Mutations in a nanobody designed against a bacterial carboxypeptidase family protein

The target was a bacterial carboxypeptidase family protein, possibly a single domain of it, with the sequence: MKMKLVDSNSKKPLANTRMQLQIKGKNSGFLTLTTDPKGEFTLDDKYKNQQMTASVNGMQSQWTTISENATIQIASRQSVMEKMK

The starting nanobody, numbered sequentially rather than by an antibody scheme, was: QVQLVESGGGLVQPGGSLRLSCAASGSFSTDYAVGWYRQAPGKQRELVAHISYGGSTDYADSVKGRFTISRDNAKNTVYLQMNSLKPEDTAVYYCNEFELLRNGRGQEEIRPLGSWGQGTQVTVSS

This is the structural model for those sequences.
């Protein structure tokens, strides 16, 4: 299953970005992976319909259902620092 | 399977240091790695550091350069040295053995074993 990681504010793909996924449900655990130059990544079909959350540089996404073409939205540190003003 | 007990937490000022201990009731398995995890209020549990039986280490980007995981085989203990602590490091810290698998996509799968302990509270506040 191919999915995408994007910045929640800019909507831009987060390319070449190392992340930790926490997966709950049947095949629960963690995955460490890096997105490709398009901000895309592939998960094994065994995770289909389970929930995941991504962690990048101390920022965490909301829980997202694992499915074909799913998108994880996560705030970048730059956009978070701008909001903390 | 060994029982793991976390200790060494406490209250510390920003910029301070703490050393956490993960003590096993017996020998660690040669087939499993040991990870330190944390869970802050309102957040999900995250893996912050792990060490293989052979001594290979890895760290989450948020703690890299500040935290050091190590092991003492004679004491059946894994340590987490935490330096330059920040308020965002405030959490309950847990250790657990996990199965580390590298899949055909070059991704690392981390499968924690057994149940979680009570953890040890780390509070970083001014």
């Amino acid at each position: 299953m191919k999915m995408k990681l994007v910045d929640s504010n800019s909507k831009k793909p987060l390319a070449n970005t190392r992340m930790q996924l926490q997966i709950k449900g049947k095949n629960s655990g963690f995955l460490t992976l890096t997105t490709d130059p398009k901000g895309e990544f592939t998960l094994d079909d065994k995770y289909k319909n389970q929930q995941m959350t991504a962690s990048v540089n101390g920022m965490q996404s909301q829980w997202t259902t694992i499915s074909e073409n799913a998108t994880i939205q996560i705030a970048s540190r730059q956009s978070v620092m701008e909001k903390m003003k | 399977q060994v029982q793991l007990v976390e200790s060494g937490g406490g209250l510390v000022q920003p910029g301070g240091s703490l050393r956490l201990s993960c003590a096993a009731s017996g020998s660690f398995s040669t087939d499993y790695a040991v990870g330190w995890y944390r869970q802050a209020p309102g957040k999900q549990r995250e893996l912050v550091a792990h060490i293989s039986y052979g001594g290979s280490t890895d760290y989450a980007d948020s703690v890299k350069g500040r935290f050091t995981i190590s092991r003492d085989n004679a004491k059946n203990t894994v340590y987490l040295q935490m330096n330059s602590l920040k308020p965002e490091d405030t959490a309950v810290y847990y250790c657990n053995e996990f199965e580390l698998l590298r899949n055909g996509r070059g991704q690392e799968e981390i499968r924690p074993l057994g149940s979680w302990g009570q953890g040890t509270q780390v509070t970083v506040s001014s």

All structures and effects described here were computed from a structural model, and however plausible, none was verified by measurement.

The first mutation, E108V in the nanobody's CDR3, gave an interface predicted to be more stable. Both Glu108 and its replacement formed a backbone-to-backbone hydrogen bond with target Thr32, and the nanobody's Gln107 gained packing against target Leu31. Valine favors an extended backbone, which may have steadied this pairing with a target strand. The variant became the parent, the design on which further mutations were made and against which they were judged.

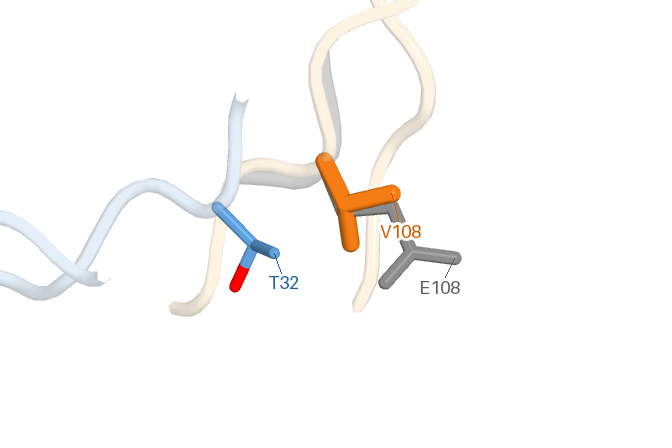
E108V beside target Thr32, with the old side chain in gray, the new one in orange and target residues in blue. In every panel, a dashed line is a polar contact in that particular model; the text counts only contacts that most of the models share.

In the V108W variant, the predicted interaction was greatly weakened. Where valine had paired with target Thr32, tryptophan left the model unable to place the nanobody reliably. Since both glutamate and valine had been accommodated, the indole ring was probably too bulky.

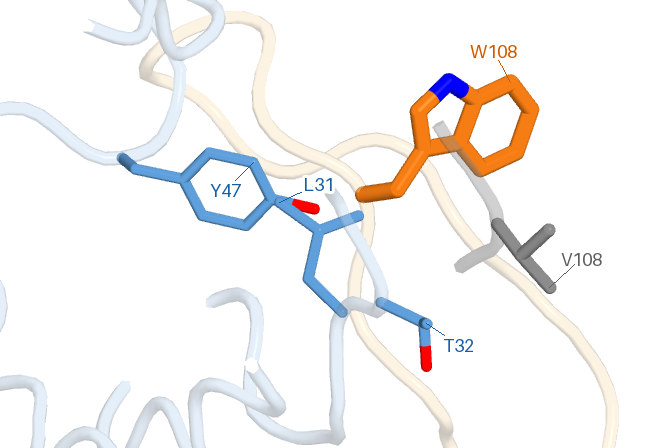
V108W laid onto the parent's pose, with target Leu31, Thr32 and Tyr47.

According to the model, R105D in CDR3 sharply decreased binding. Arg105 had rested against target Thr42 and, in the starting design, had formed a salt bridge with target Asp44. No dependable pose emerged with aspartate, whose short side chain may have sacrificed the packing while bringing a negative charge near Asp44.

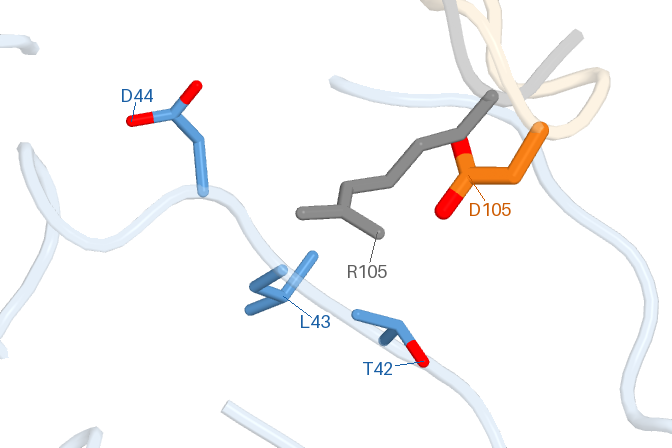
R105D with target Thr42, Leu43 and Asp44.

After the combination of D58Y in CDR2 with R111D and P112V in CDR3, the modelled interface was far less stable. In the parent, Asp58 formed a salt bridge with target Arg18, Arg111 lay near the like charge of target Lys46, and Pro112 lay against target Phe30. Although an acid near Lys46 might seem favorable, the variant had no clear binding mode, and this result alone could not single out a cause.

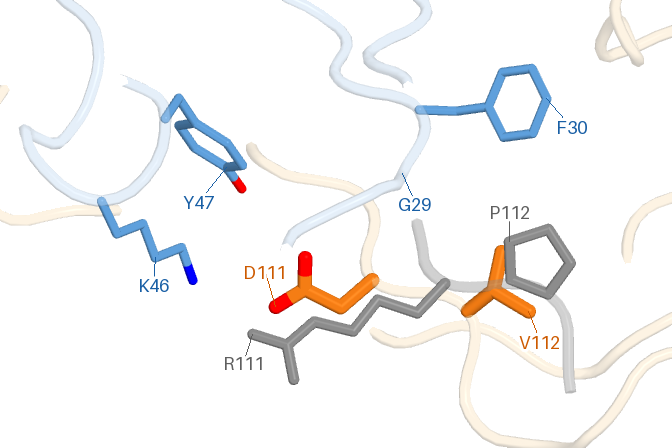
R111D and P112V with target Gly29, Phe30, Lys46 and Tyr47.

In the variant carrying D58Y alone, the predicted interaction was preserved. Tyrosine gave up the salt bridge with target Arg18 and packed against that residue instead, a reasonable exchange because aromatic rings associate well with arginine. The preceding loss therefore probably involved R111D, P112V or both. With no gain, the parent kept Asp58.

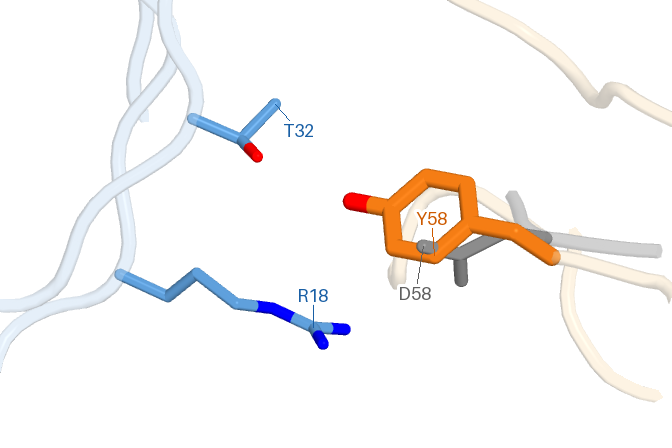
D58Y with target Arg18 and Thr32.

The model indicated that R105K decreased binding. Lysine retained both the positive charge and the packing on target Thr42, but the nanobody's Gln107 lost its contact with target Leu31. Charge alone thus seemed insufficient, and the flat guanidinium group of arginine may have supported the loop better than an amine.

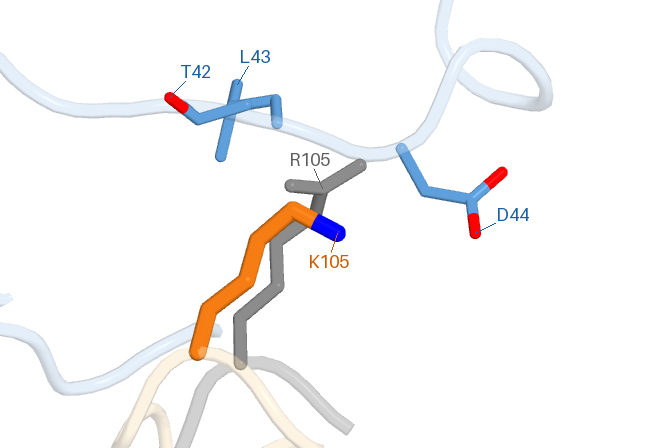
R105K with target Thr42, Leu43 and Asp44.

The interface after E109N, also in CDR3, was predicted to be much less stable. Glu109 had lain against target Leu31 while forming a salt bridge with target Lys46. Asparagine, shorter and neutral, could not supply that ion pair, which may explain why the nanobody's position became uncertain.

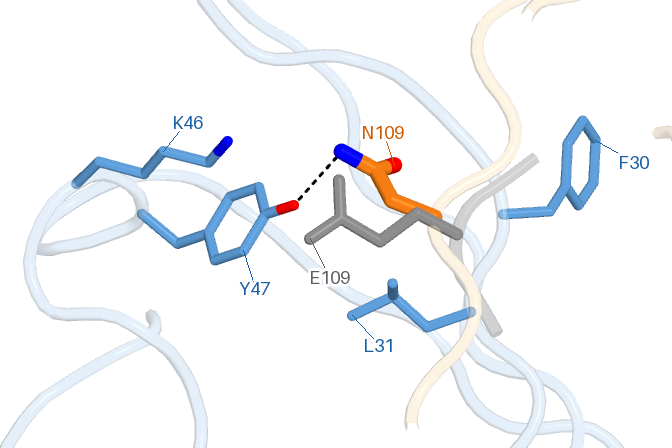
E109N with target Phe30, Leu31, Lys46 and Tyr47.

In the E109W variant, the computed interaction was severely weakened. Tryptophan offered ample nonpolar surface for target Leu31 but no charge for target Lys46, and no credible complex was obtained. Added bulk apparently could not stand in for the carboxylate.

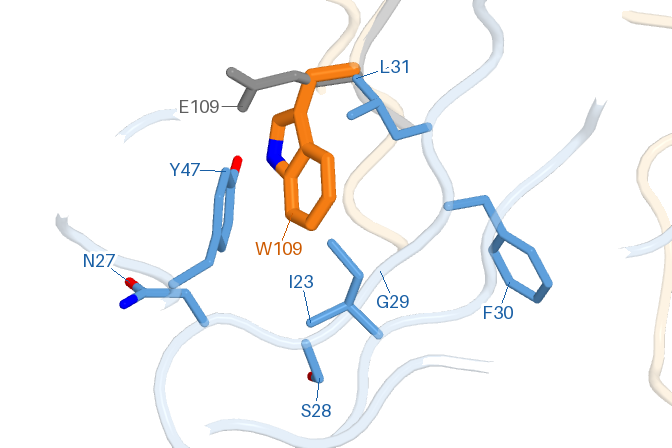
E109W with the target segment from Asn27 to Leu31, together with Ile23 and Tyr47.

According to the model, N103S in CDR3 greatly decreased binding. Asn103 had only grazed target Leu31, yet serine left the pose unresolved. So slight a contact did not explain the result, and the asparagine may instead have helped to shape the loop.

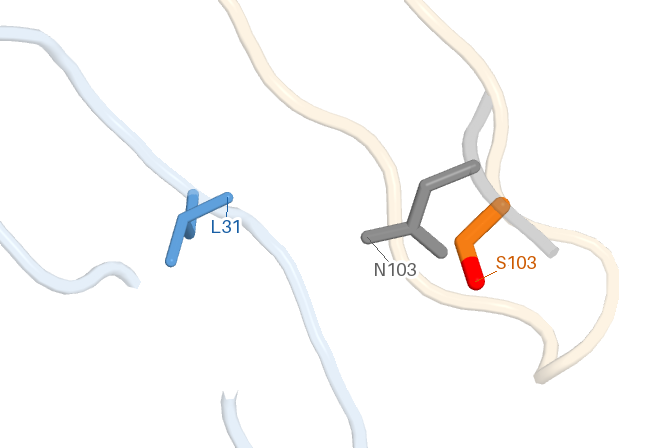
N103S near target Leu31.

With E109D, the predicted interface was far less stable. Aspartate kept the charge of Glu109 but was one methylene shorter, and the model found no convincing arrangement of the two proteins. Together with the asparagine and tryptophan variants, this suggested that the position needed both charge and reach to span target Leu31 and Lys46.

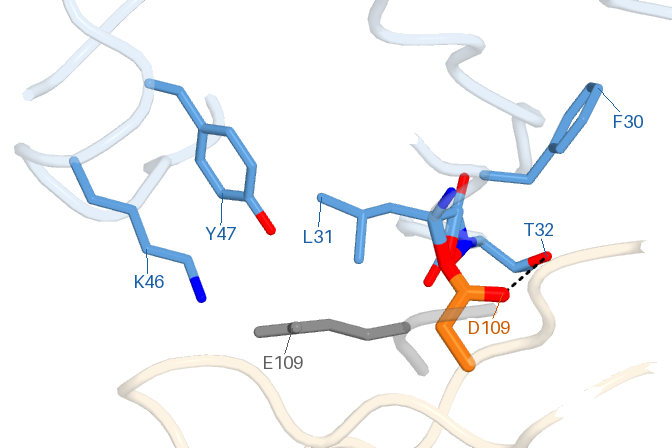
E109D with target Phe30, Leu31, Thr32, Lys46 and Tyr47.

In the variant combining F98R, R105Y and I110L, all in CDR3, the predicted interaction was strengthened. Phe98 had made no lasting contact, whereas Arg98 packed against target Phe30, possibly through a cation–π interaction. Tyr105 lay against target Asp44 as well as Thr42. Leu110 kept the backbone hydrogen bond with Phe30 but lost the packing that isoleucine had provided there. Elsewhere in the nanobody, Pro112 shifted from target Phe30 to Ser28, framework Lys43 gained packing on target Gln60, and Gln107 lost contact with target Leu31. The gain could not be assigned to any one mutation, and all three passed into the new parent.

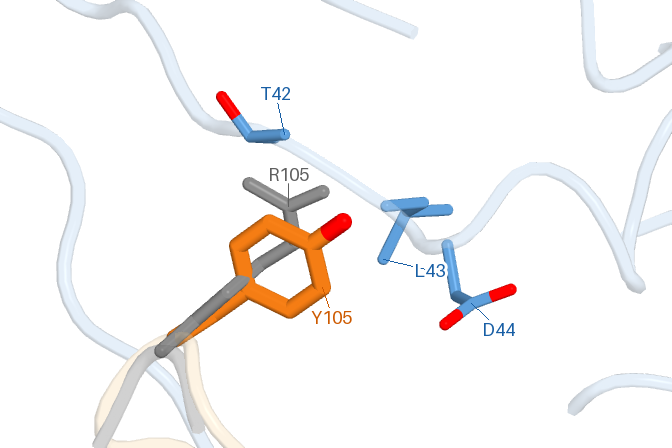
R105Y with target Thr42, Leu43 and Asp44.

The model predicted that R102G in CDR3 strongly decreased binding. Arg102 had no persistent contact with the target, so no lost interaction accounted for the poorly defined pose that followed. Glycine may have made the loop too flexible to hold its shape.

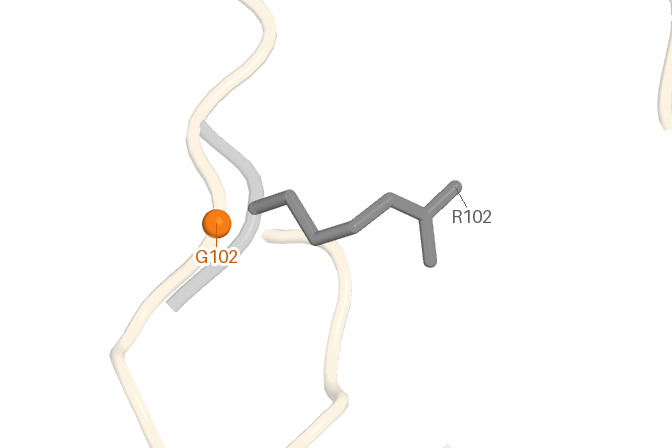
R102G, with no target residue close enough to be drawn.

After Y105R, V108E and L110I together, the modelled interface was much less stable. Tyr105 had packed on target Thr42 and Asp44, while Val108 and Leu110 had paired with the backbone of target Thr32 and Phe30. Reverting all three gave no trustworthy pose. Because this variant differed from the starting design only by F98R, Arg98 appeared insufficient without the other changes.

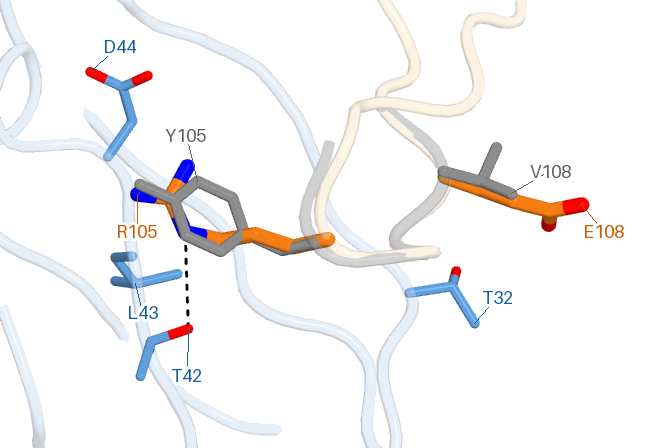
Y105R and V108E with target Thr32, Thr42, Leu43 and Asp44.

In the Y105L variant, the predicted interaction was greatly weakened. Leucine still packed on target Thr42 and Asp44 and also reached Leu43, while the nanobody's Gly104 gained a backbone hydrogen bond to Asp44. However, the backbone hydrogen bonds from nanobody Arg45 to target Gln22, from Tyr59 to target Arg18 and from Val108 to target Thr32 were lost. The local gains seemed to come with a shift that loosened the wider interface, suggesting that a flat, polar group suited position 105 better than an aliphatic one.

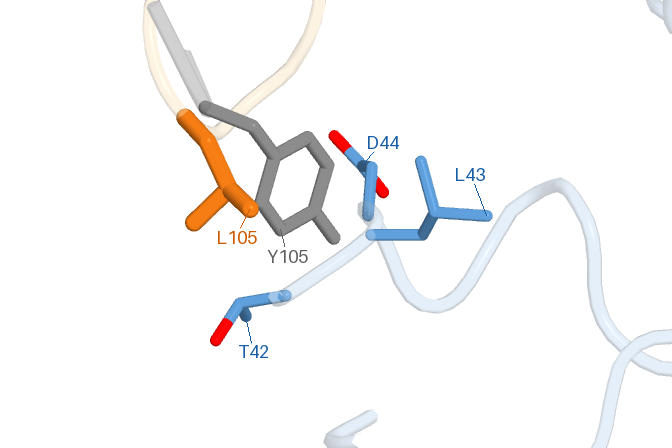
Y105L with target Thr42, Leu43 and Asp44, the parent being laid onto the new pose.

According to the model, A33V in CDR1 increased binding. Neither alanine nor valine made a sustained contact with the target, so the contacts offered no explanation. The larger side chain may have improved packing within the nanobody. The mutation was carried forward into the new parent.

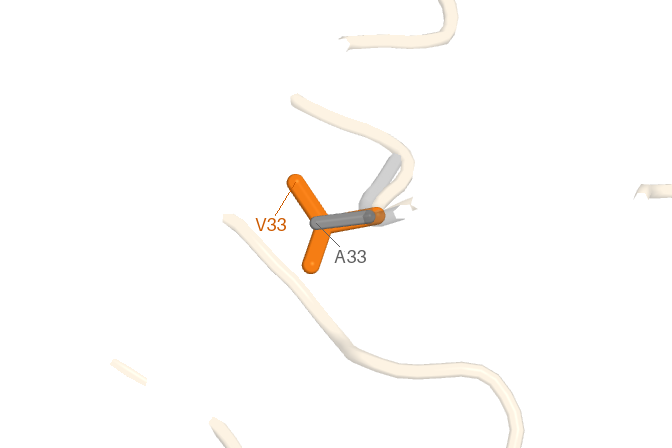
A33V, with no target residue near enough to be shown.

The interface after R98L, E109L and L110Y was predicted to be far less stable. Leu98 did not maintain the contact that Arg98 had made with target Phe30. Leu109 spread along target Ser28, Gly29, Phe30 and Leu31, but lacked the glutamate's salt bridge with Lys46 and its hydrogen bond to Tyr47. Tyr110 kept the backbone bond with Phe30. In addition, the nanobody's Arg45 lost its contacts with target Gln22 and Phe30, and Val108 its pairing with target Thr32. The outcome agreed with the earlier substitutions of Glu109, although any of the three mutations could have contributed.

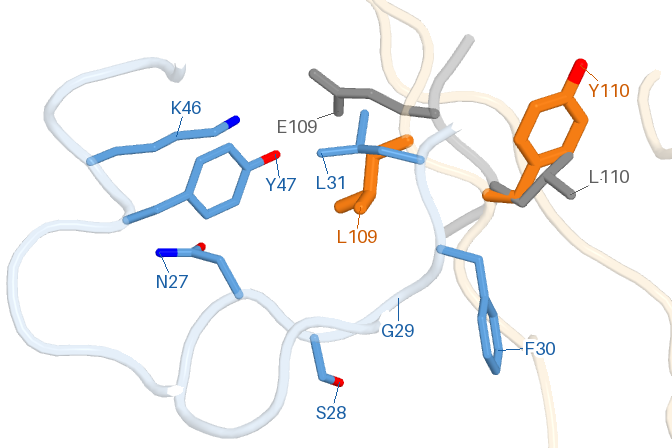
E109L and L110Y with the target segment from Asn27 to Leu31, together with Lys46 and Tyr47.

In the variant carrying E109A, L110Y and P112D, the computed interaction was severely weakened. The parent had engaged target Leu31, Lys46 and Tyr47 through Glu109, Phe30 through the backbone of Leu110, and Ser28 through Pro112. The variant could not be positioned with any certainty. Removal of the carboxylate at 109 was a likely contributor, but its effect could not be separated from added bulk at 110 or loss of the rigid proline.

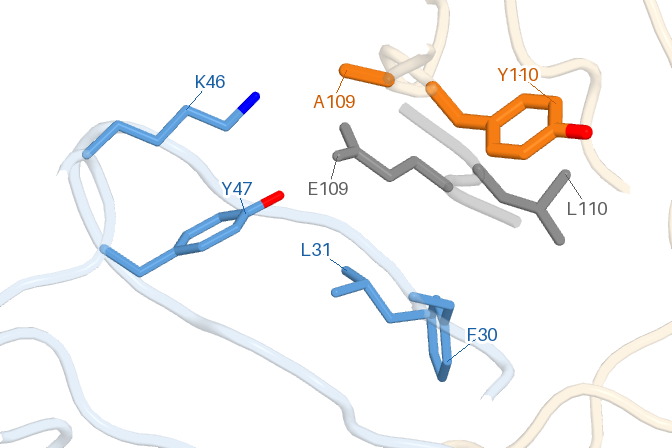
E109A and L110Y laid onto the parent's pose, with target Phe30, Leu31, Lys46 and Tyr47.

The model indicated that Y105F, Q107H and L110N together sharply decreased binding. Phenylalanine removed the hydroxyl of Tyr105 beside target Thr42 and Asp44. Histidine replaced a glutamine that had packed on target Leu33 and hydrogen-bonded to the backbone of Thr42, and asparagine, a poor strand former, replaced the leucine paired with target Phe30. No reliable pose remained to distinguish these effects.

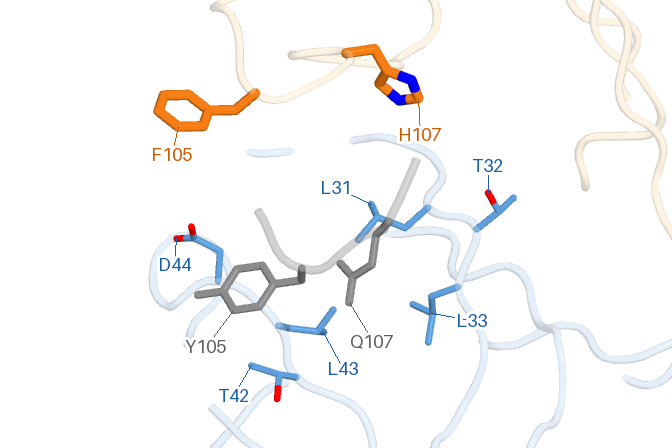
Q107H and Y105F laid onto the parent's pose, with the target segments Leu31 to Leu33 and Thr42 to Asp44.

After D58E, R98K and R111Q, the predicted interface was much less stable. The first two mutations conserved charge while changing the shape presented to target Arg18 and Phe30, and the third removed a positive charge near target Lys46. The binding mode nonetheless became indeterminate. Geometry may have mattered more than charge, though no single mutation could be held responsible.

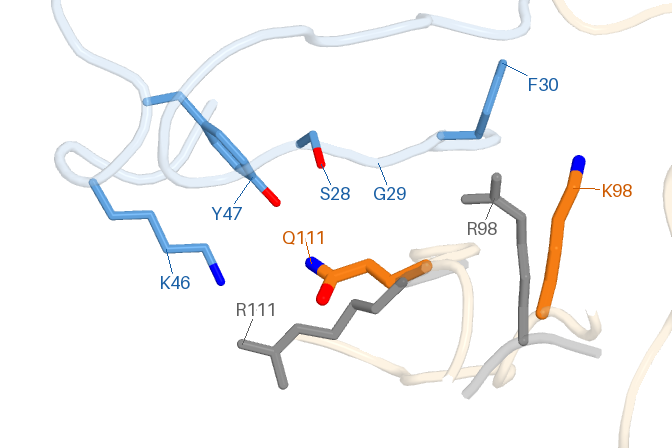
R111Q and R98K with target Ser28, Gly29, Phe30, Lys46 and Tyr47.

The best design overall carried A33V, F98R, R105Y, E108V and I110L. It was predicted to bind far better than the starting nanobody, with a confidently modelled interface, and had the sequence: QVQLVESGGGLVQPGGSLRLSCAASGSFSTDYVVGWYRQAPGKQRELVAHISYGGSTDYADSVKGRFTISRDNAKNTVYLQMNSLKPEDTAVYYCNERELLRNGYGQVELRPLGSWGQGTQVTVSS

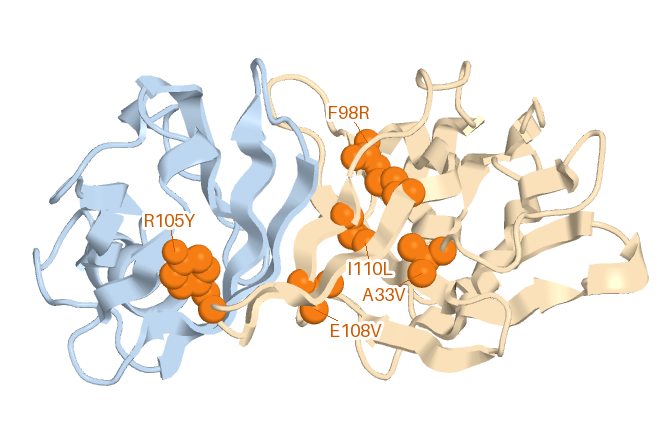
The final complex, with the target in pale blue, the nanobody in pale orange and the side chains that differ from the start as orange spheres.

Taken together, the predictions favored a binder whose CDR3 paired with the target strand at Phe30 and Thr32 through the backbone of positions 110 and 108, with a compact valine at 108. Glutamate at 109 was the clearest side-chain preference, having the length and charge to engage target Leu31, Lys46 and Tyr47. Next to target Thr42 and Asp44, the model favored a flat, polar side chain at 105, tyrosine or arginine, with Gln107 reaching target Leu33 and the backbone of Thr42. Target Phe30 was surrounded by the nanobody's Tyr37, Arg45, Arg98 and Trp116. Target Arg18 formed salt bridges with Asp58 and Asp61, although tyrosine served about as well at 58, and framework residues 43 to 47 extended the interface across target Gln20, Gln22, Thr53, Ser55, Gly58, Gln60 and Trp63.

The predictions disfavored tryptophan at 108, aspartate, lysine or leucine at 105, and every tested replacement of Glu109. Variants that removed the apparent repulsion between Arg111 and target Lys46 also fared poorly, although that change was never made alone. Finally, the model favored valine at 33 and retention of Arg102 and Asn103, so residues with little or no target contact could not be assumed free to vary.